The target is AcmA, the aklanonic acid methyl ester cyclase of Streptomyces galilaeus. The site lies mostly on its β-strands, which present a mixture of charged, aromatic and aliphatic side chains, with a helical segment alongside. The binder is an antibody Fv, whose heavy and light chain residues are marked HC and LC; residues without a chain label belong to the target. Numbering runs sequentially along each chain. All structures and outcomes here are computed predictions, and none has been tested experimentally.

Target sequence: MSEQIAAVRRMVEAYNTGKTDDVADYIHPEYMNPGTLEFTSLRGPELFAINVAWVKKTFSEEARLEEVGIEERADWVRARLVLYGRHVGEMVGMAPTGRLFSGEQIHLLHFVDGKIHHHRDWPDYQGTYRQLGEPWPETEHRRP

Starting design: VH: EVTLKESGPALVKPTQTLTLTCTFSGFSLDSFWIDVGWIRQPPGKALEWLANIISPVQKVYNPSLKNRLTISKDTSKNQVVLTMTNMDPVDTATYYCARIEGEDLDVWGQGTMVTVSS VL: DIQMTQSPSSLSASVGDRVTITCLASEDVDNFLAWYQQKPGKAPKLLIYAASSLESGVPSRFSGSGSGTDYTLTISSLQPEDFATYYCQQNFLYPWTFGGGTKVEIK

The two are predicted to dock like this:
Amino acid sequence: MSEQIAAVRRMVEAYNTGKTDDVADYIHPEYMNPGTLEFTSLRGPELFAINVAWVKKTFSEEARLEEVGIEERADWVRARLVLYGRHVGEMVGMAPTGRLFSGEQIHLLHFVDGKIHHHRDWPDYQGTYRQLGEPWPETEHRRP
Amino acid sequence: EVTLKESGPALVKPTQTLTLTCTFSGFSLDSFWIDVGWIRQPPGKALEWLANIISPVQKVYNPSLKNRLTISKDTSKNQVVLTMTNMDPVDTATYYCARIEGEDLDVWGQGTMVTVSS
Amino acid sequence: DIQMTQSPSSLSASVGDRVTITCLASEDVDNFLAWYQQKPGKAPKLLIYAASSLESGVPSRFSGSGSGTDYTLTISSLQPEDFATYYCQQNFLYPWTFGGGTKVEIK
Repeated sequence: MSEQIAAVRRMVEAYNTGKTDDVADYIHPEYMNPGTLEFTSLRGPELFAINVAWVKKTFSEEARLEEVGIEERADWVRARLVLYGRHVGEMVGMAPTGRLFSGEQIHLLHFVDGKIHHHRDWPDYQGTYRQLGEPWPETEHRRP
Repeated sequence: EVTLKESGPALVKPTQTLTLTCTFSGFSLDSFWIDVGWIRQPPGKALEWLANIISPVQKVYNPSLKNRLTISKDTSKNQVVLTMTNMDPVDTATYYCARIEGEDLDVWGQGTMVTVSS
Repeated sequence: DIQMTQSPSSLSASVGDRVTITCLASEDVDNFLAWYQQKPGKAPKLLIYAASSLESGVPSRFSGSGSGTDYTLTISSLQPEDFATYYCQQNFLYPWTFGGGTKVEIK
């Protein structure tokens, strides 16, 4: 098993357990997710830990990511995951609905010095909003 | 071999809705790394990114086009479709679809020229 | 939105010359920077991705460099087939944006 694929699986485990004590082992000090720039200027393991906590706060302590597929090309890994959760916290433009949902996500991760350096994810916003009982404003919402 | 081909009307009238289709052939059937984008280029001007569809269901739009764009995928036809509402003469351009591998536009269609005039 | 400013807008050079084209981003794009070549009547062709990585099949006379906001495309020895317009593009943040282009004319 690739060391890069193993690191991504540790990332998924961190989301599933909520434990972020050892994330510096696989998260680069300059780790960043461009999708978070409007919320924070933090980088590295601290940013990653905040993202993990946000998932648990927003989608419950039982929220989990399931791996559907994972593939490596050079210093890139792409993962197809499914997030299972209950919508219990404030989500962009939506008050908590209490509903269970599942949504596919695509994750693209770039490695520098053997650690996750750049992380982009594409949640299934349309499918998720539909399950939560709200229309997705496909042309009004500007976030990726 | 990988190819993409754009199809749609060459001429539309102002206010009409443009529908463009991107048809693929020769792709690796590993959809895992393959996404599709649309880009346009007005005559003599720079390129402008329009939208991406990220397999299987994620969509990203250029916000400057203010709810005018819809991108969708028809897997039974191996096609990606872009619609753009309320066309205006300033939207006259060559429209390209392109394959995205990783986050790079690595293979482009030949483009289709769309003229918007009365 | 991230603005991409290319310079020069055009240049003329002789076969064999070293040509450099500059791309300035309005904010740090973290090496998420690509270069494209577009010949008249043709679609753009990817040359460089990730600021400095050469796309497969692209001649080694093309190279990319830079970081942060400042990026450069270099053609080490200009050839007749390099007459084209060159574009930089950032793919760091949406919307993806292109530079205004640099037209390279052979003397």

In the starting model, HC Phe32 and HC Trp33 lie across the strands between Gly69 and Arg80, and the second HC loop meets Ile106 and Trp122. HC Asp35, HC Glu101 and HC Glu103 form salt bridges with Arg78, Arg73 and Arg120, respectively. The third LC loop covers Met32, Pro34 and Leu37.

## Step 1: HC D30R

With HC D30R, computed binding goes down sharply from the starting design. HC Asp30 has no steady contact with the target, and the arginine variant cannot be placed with confidence. The charge reversal may be unfavorable near an arginine-rich surface, but no lost contact explains the result. The aspartate stays.

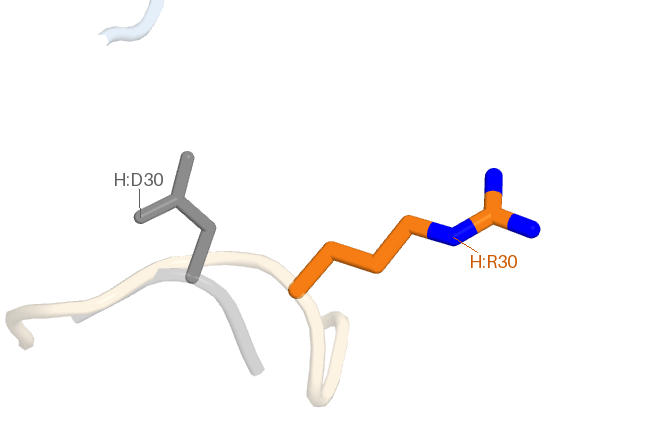
HC D30R, with the old binder overlaid on the new pose and no target residue near enough to draw; close-ups show old side chains in gray, new ones in orange and target residues in blue. Dashes in these pictures mark polar contacts in a single prediction; only those that persist from model to model count as bonds in the text.

## Step 2: HC I54F + LC F32H

HC I54F + LC F32H gives a far poorer predicted binder than the start. HC Phe54 keeps the isoleucine's contact with Trp122 but loses Ile106. LC His32 still lies against His118, adding a hydrogen bond to it and a contact with Trp76. The pose shifts, and although new contacts form, the hydrogen bonds from HC Trp33 to Glu71 and from LC Asn91 to Arg120 disappear. This rearrangement may account for the loss, which cannot be assigned to either substitution. Both are dropped.

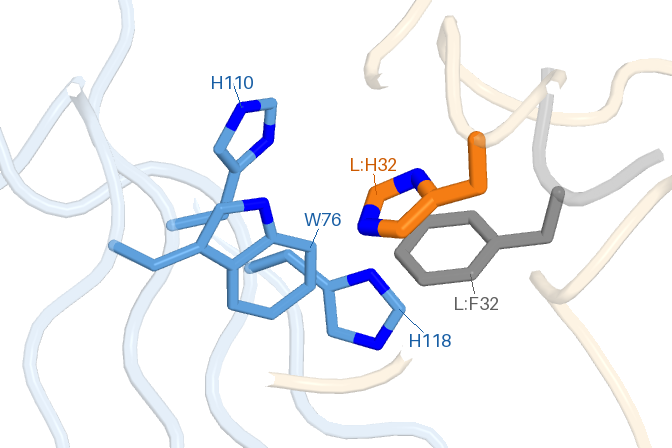
LC F32H beside target Trp76, His110 and His118.

## Step 3: HC E103M + LC D30S

HC E103M + LC D30S is predicted to be neutral. HC Met103 retains packing against Leu108 and Arg120 and trades the Arg120 salt bridge for contact with Trp76, so nonpolar packing may offset the lost charge pair. LC Ser30, like the aspartate before it, only grazes the target. The starting design remains the best design so far.

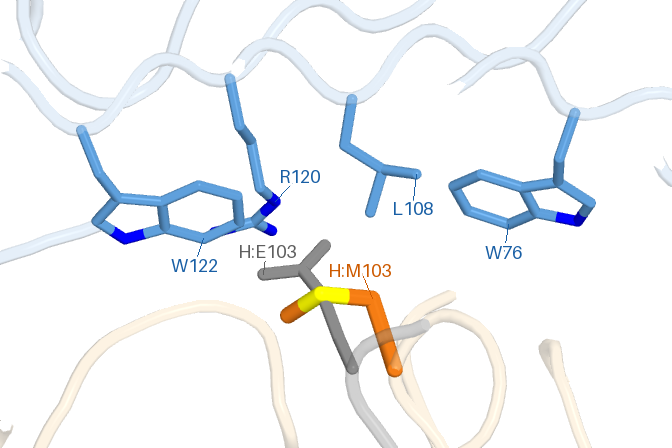
HC E103M among target Trp76, Leu108, Arg120 and Trp122.

## Step 4: LC D30N + LC F92N

The modelled interface deteriorates with LC D30N + LC F92N. LC Asn92 keeps the backbone hydrogen bond to Arg120 but gives up the phenylalanine's packing against Met32, Pro34 and Leu37. In a shifted pose, LC Asn30 reaches Met32 and Leu37 and hydrogen-bonds to Arg43. A small amide probably covers this hydrophobic patch less well than an aromatic ring, although the substitutions are not tested separately. Neither is kept.

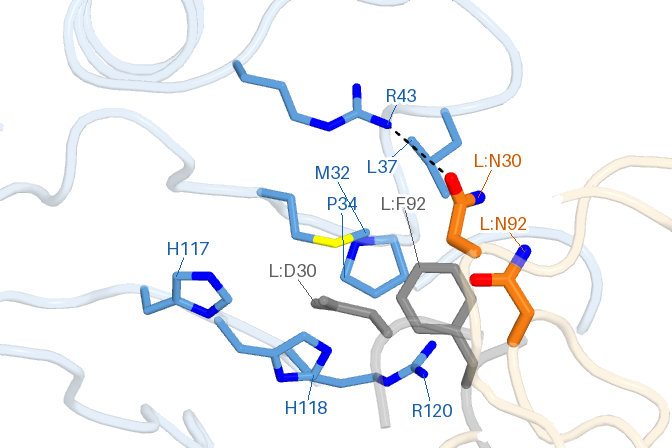
LC D30N + LC F92N with target residues including Met32, Pro34, Leu37, Arg43 and Arg120.

## Step 5: HC Q58I

With HC Q58I, computed binding goes up by a large margin. HC Gln58 hydrogen-bonds to the backbone of Glu104 and touches Trp122. The isoleucine cannot make that bond, but it rests against Glu104, Gln105, Ile106, Trp122, Pro123 and Asp124. Nearby, HC Ser55 gains a hydrogen bond to Glu104 and HC Val57 packs against the same residue, while HC Pro56 leaves Ile106. A branched hydrophobic side chain appears to suit this strand surface, burying it without the cost of stripping water from an amide. The variant becomes the best design so far.

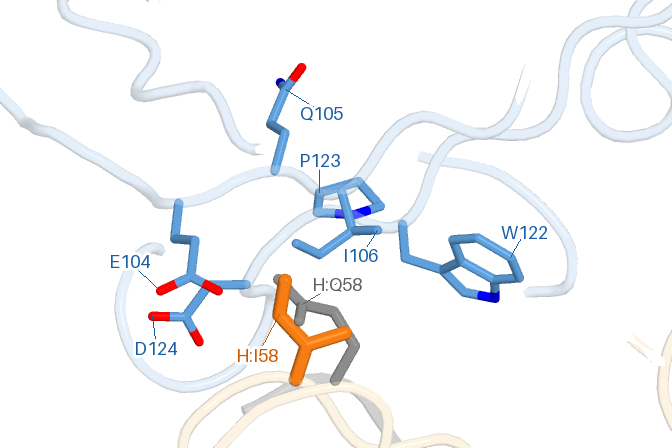
HC Q58I against target Glu104, Gln105, Ile106, Trp122, Pro123 and Asp124.

## Step 6: HC D35E

HC D35E leaves computed binding about level with the best design so far. The longer acid preserves the salt bridge with Arg78 and also packs against it. The pose shifts, with HC Trp33 taking over the Gly69 contact and the Arg78 backbone hydrogen bond from HC Phe32. Either acid seems able to serve here, and HC Asp35 is retained.

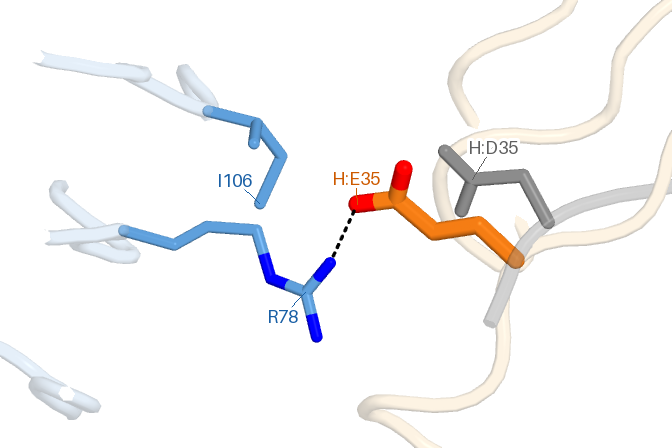
HC D35E near target Arg78 and Ile106.

## Step 7: LC F32W

LC F32W is expected neither to help nor to hurt. The phenylalanine touches His118, whereas the larger indole spans Trp76 and His118 and hydrogen-bonds to the latter. HC Glu103 also gains packing against Arg120 and Trp122. These extra contacts bring no clear predicted gain, and the substitution is not adopted at this step.

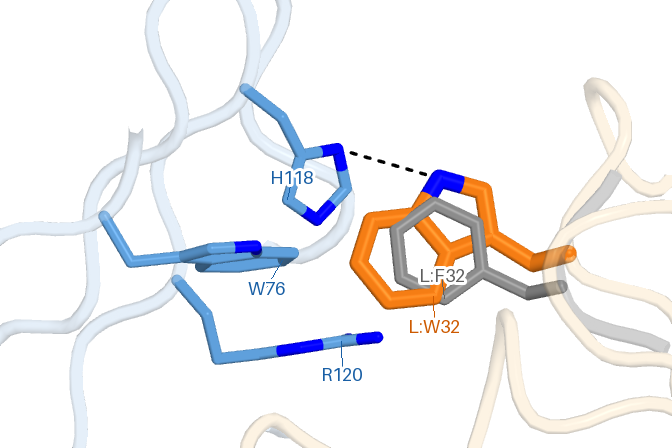
LC F32W with target Trp76, His118 and Arg120.

## Step 8: HC F32H + HC W33K

HC F32H + HC W33K is predicted to be strongly deleterious. The original rings cover much of the strand surface from Gly69 to Arg80, and HC Trp33 hydrogen-bonds to Glu71. Without them, no reliable pose emerges. The loss of broad aromatic packing is a likely cause, perhaps compounded by placing a lysine near Arg73 and Arg78, but the share of each substitution is unknown. Both are discarded.

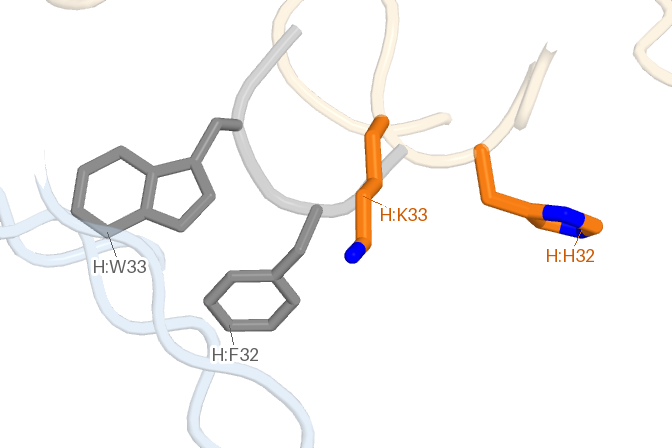
HC F32H + HC W33K, with the old binder overlaid on the new pose and no target residue close enough to show.

## Step 9: HC S31D + LC F32W

HC S31D + LC F32W yields a slightly better predicted binder. HC Ser31 has no stable partner, while the aspartate forms a salt bridge with Arg73. LC Trp32 again adds Trp76 to the His118 contact. Because LC F32W alone is neutral in the same background, the small gain plausibly comes from the added acid or from the combination. Both substitutions join HC Q58I in the best design so far.

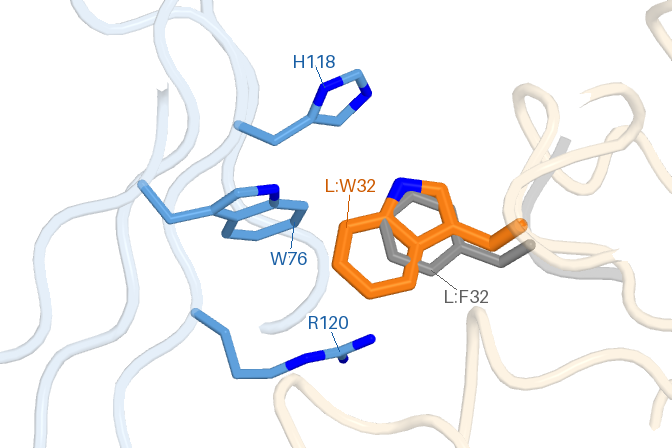
LC F32W in the paired variant, next to target Trp76, His118 and Arg120.

## Step 10: LC D30Q

Computed binding is essentially unchanged by LC D30Q. In the best design so far, LC Asp30 forms a salt bridge with Arg43; the glutamine loses it and merely brushes Met32. Elsewhere, HC Asn67 gains a hydrogen bond to Glu138. The Arg43 pairing seems to contribute little, as is common for salt bridges exposed to water. The substitution is not carried forward.

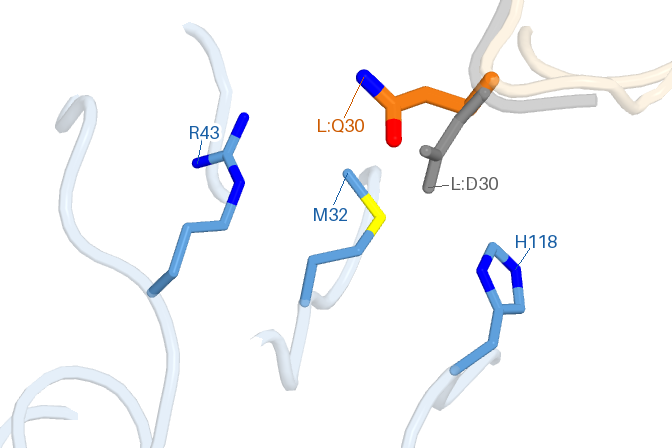
LC D30Q near target Met32, Arg43 and His118.

## Step 11: HC I54L + LC N91D

HC I54L + LC N91D makes a comparable predicted binder. HC Leu54 contacts Ile106 and Trp122 as the isoleucine does, and LC Asp91 preserves the backbone hydrogen bond to Arg120, which need not depend on the side chain. Other contacts come and go, with the bridge from HC Asp31 to Arg73 among those lost. The preserved local contacts may explain the tolerance, and the best design so far stands.

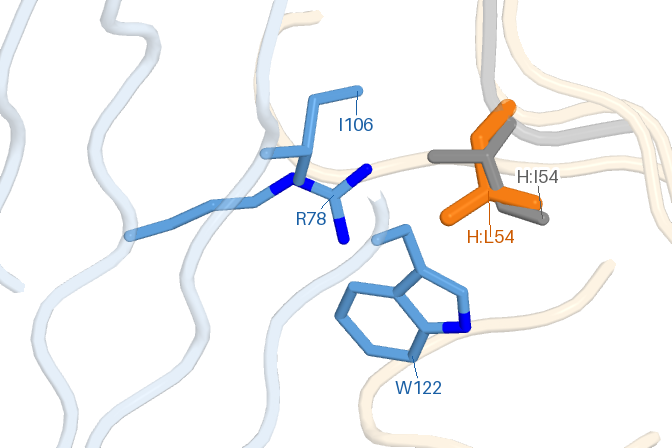
HC I54L beside target Arg78, Ile106 and Trp122.

## Step 12: HC W33F + LC W32F

The modelled interface neither improves nor deteriorates with HC W33F + LC W32F. HC Phe33 loses the hydrogen bond to Glu71 but covers the same strand residues as the tryptophan, suggesting that aromatic packing matters more here than that bond. The return to LC Phe32 keeps His118 and gives up Trp76. Both tryptophans stay in the design.

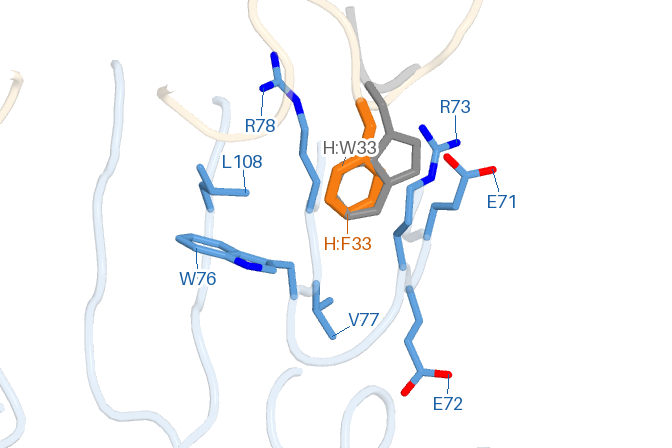
HC W33F over target Glu71, Glu72, Arg73, Trp76, Val77, Arg78 and Leu108.

## Step 13: HC G102I

HC G102I is expected to help slightly. The glycine makes only marginal contact with Leu108, whereas the isoleucine supplies a side chain that lies against Trp76. LC Trp32 gains contact with Arg120, and LC Asp30 loses its bridge to Arg43. Added hydrophobic contact with the target's indole is a reasonable explanation for the modest gain. This variant is now the best design so far.

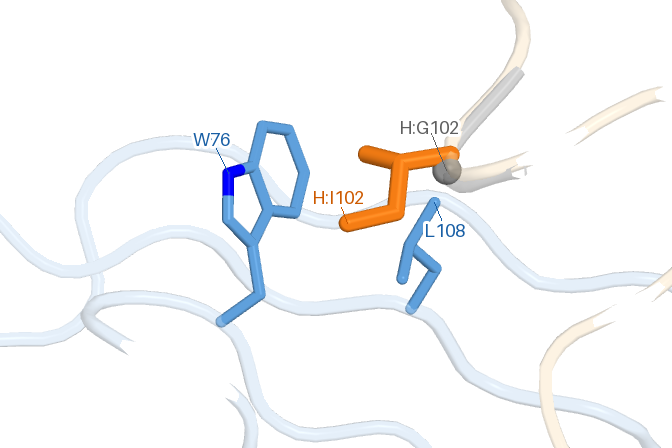
HC G102I with target Trp76 and Leu108.

## Step 14: HC I54F + LC Y94L

For HC I54F + LC Y94L, the predicted effect is neutral. HC Phe54 again keeps Trp122 and loses Ile106. LC Leu94 lacks the tyrosine's hydrogen bond to Trp122, still touches Pro144, and meets Arg143 through a hydrogen bond between backbones instead of packing. Phenylalanine at HC 54 is thus tolerated in this setting, so the large loss in step 2 probably depends on its partner substitution or background. Neither substitution is retained.

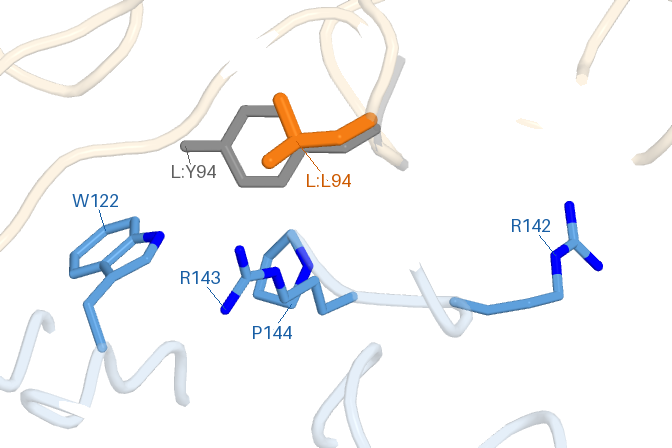
LC Y94L among target Trp122, Arg142, Arg143 and Pro144.

## Step 15: LC D30Q + LC W32K

Computed binding holds about steady with LC D30Q + LC W32K. LC Gln30 packs against Met32, where the aspartate has no persistent contact. LC Lys32 keeps His118 but loses the indole's contacts with Trp76 and Arg120, and HC Glu103 loses its Arg120 salt bridge. New contacts from HC Lys66 and HC Asn67 to Glu138 may compensate. The pair is not adopted.

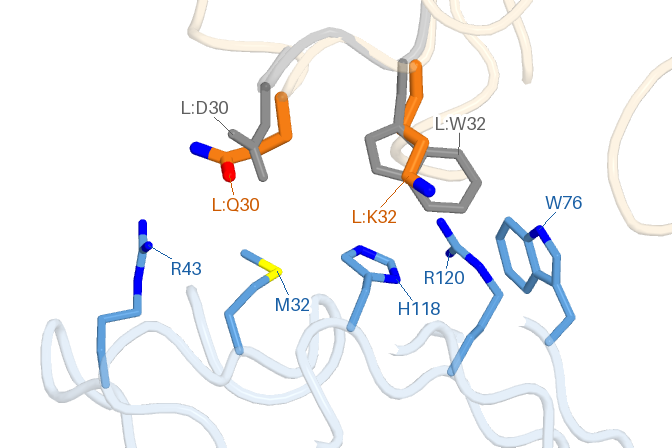
LC D30Q + LC W32K with target Met32, Arg43, Trp76, His118 and Arg120.

## The resulting design

The best design overall comes from step 13 and carries HC S31D + HC Q58I + HC G102I + LC F32W. It is a far better predicted binder than the start, and its interface is modelled with confidence.

Final design: VH: EVTLKESGPALVKPTQTLTLTCTFSGFSLDDFWIDVGWIRQPPGKALEWLANIISPVIKVYNPSLKNRLTISKDTSKNQVVLTMTNMDPVDTATYYCARIEIEDLDVWGQGTMVTVSS VL: DIQMTQSPSSLSASVGDRVTITCLASEDVDNWLAWYQQKPGKAPKLLIYAASSLESGVPSRFSGSGSGTDYTLTISSLQPEDFATYYCQQNFLYPWTFGGGTKVEIK

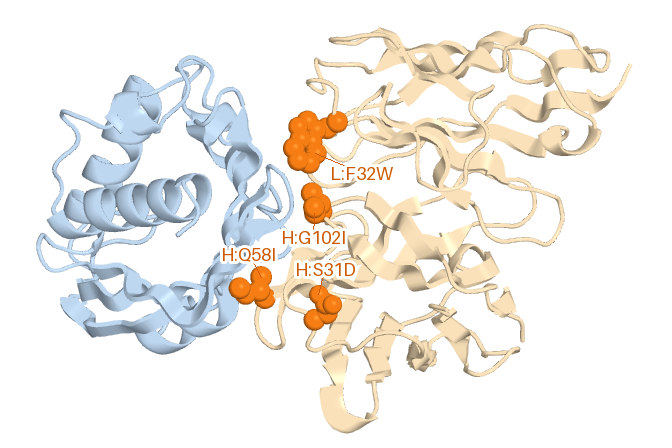
The final complex, with the target in pale blue, the binder in pale orange and side chains that differ from the start as orange spheres.

## What the predictions favor

The predictions favor hydrophobic coverage of the target's strands. The clearest preference is for isoleucine over glutamine at HC 58, against Ile106, Trp122 and their neighbors, with a smaller one for isoleucine over glycine at HC 102, against Trp76. Aromatic rings appear to carry much of the remaining interface: phenylalanine at HC 32, tryptophan or phenylalanine at HC 33, and phenylalanine at LC 92 over Met32, Pro34 and Leu37.

Acids complement the target's arginines, with aspartate or glutamate at HC 35, glutamate at HC 101 and possibly aspartate at HC 31, although the salt bridge from HC 103 appears replaceable. HC 54 and LC 30, 32, 91 and 94 accept alternatives in at least some combinations, and extra contacts there do not reliably raise computed binding.

The predictions argue against arginine at HC 30. On the evidence of paired substitutions, they also disfavor polar or charged replacements for the rings at HC 32, HC 33 and LC 92, and the combination HC I54F + LC F32H.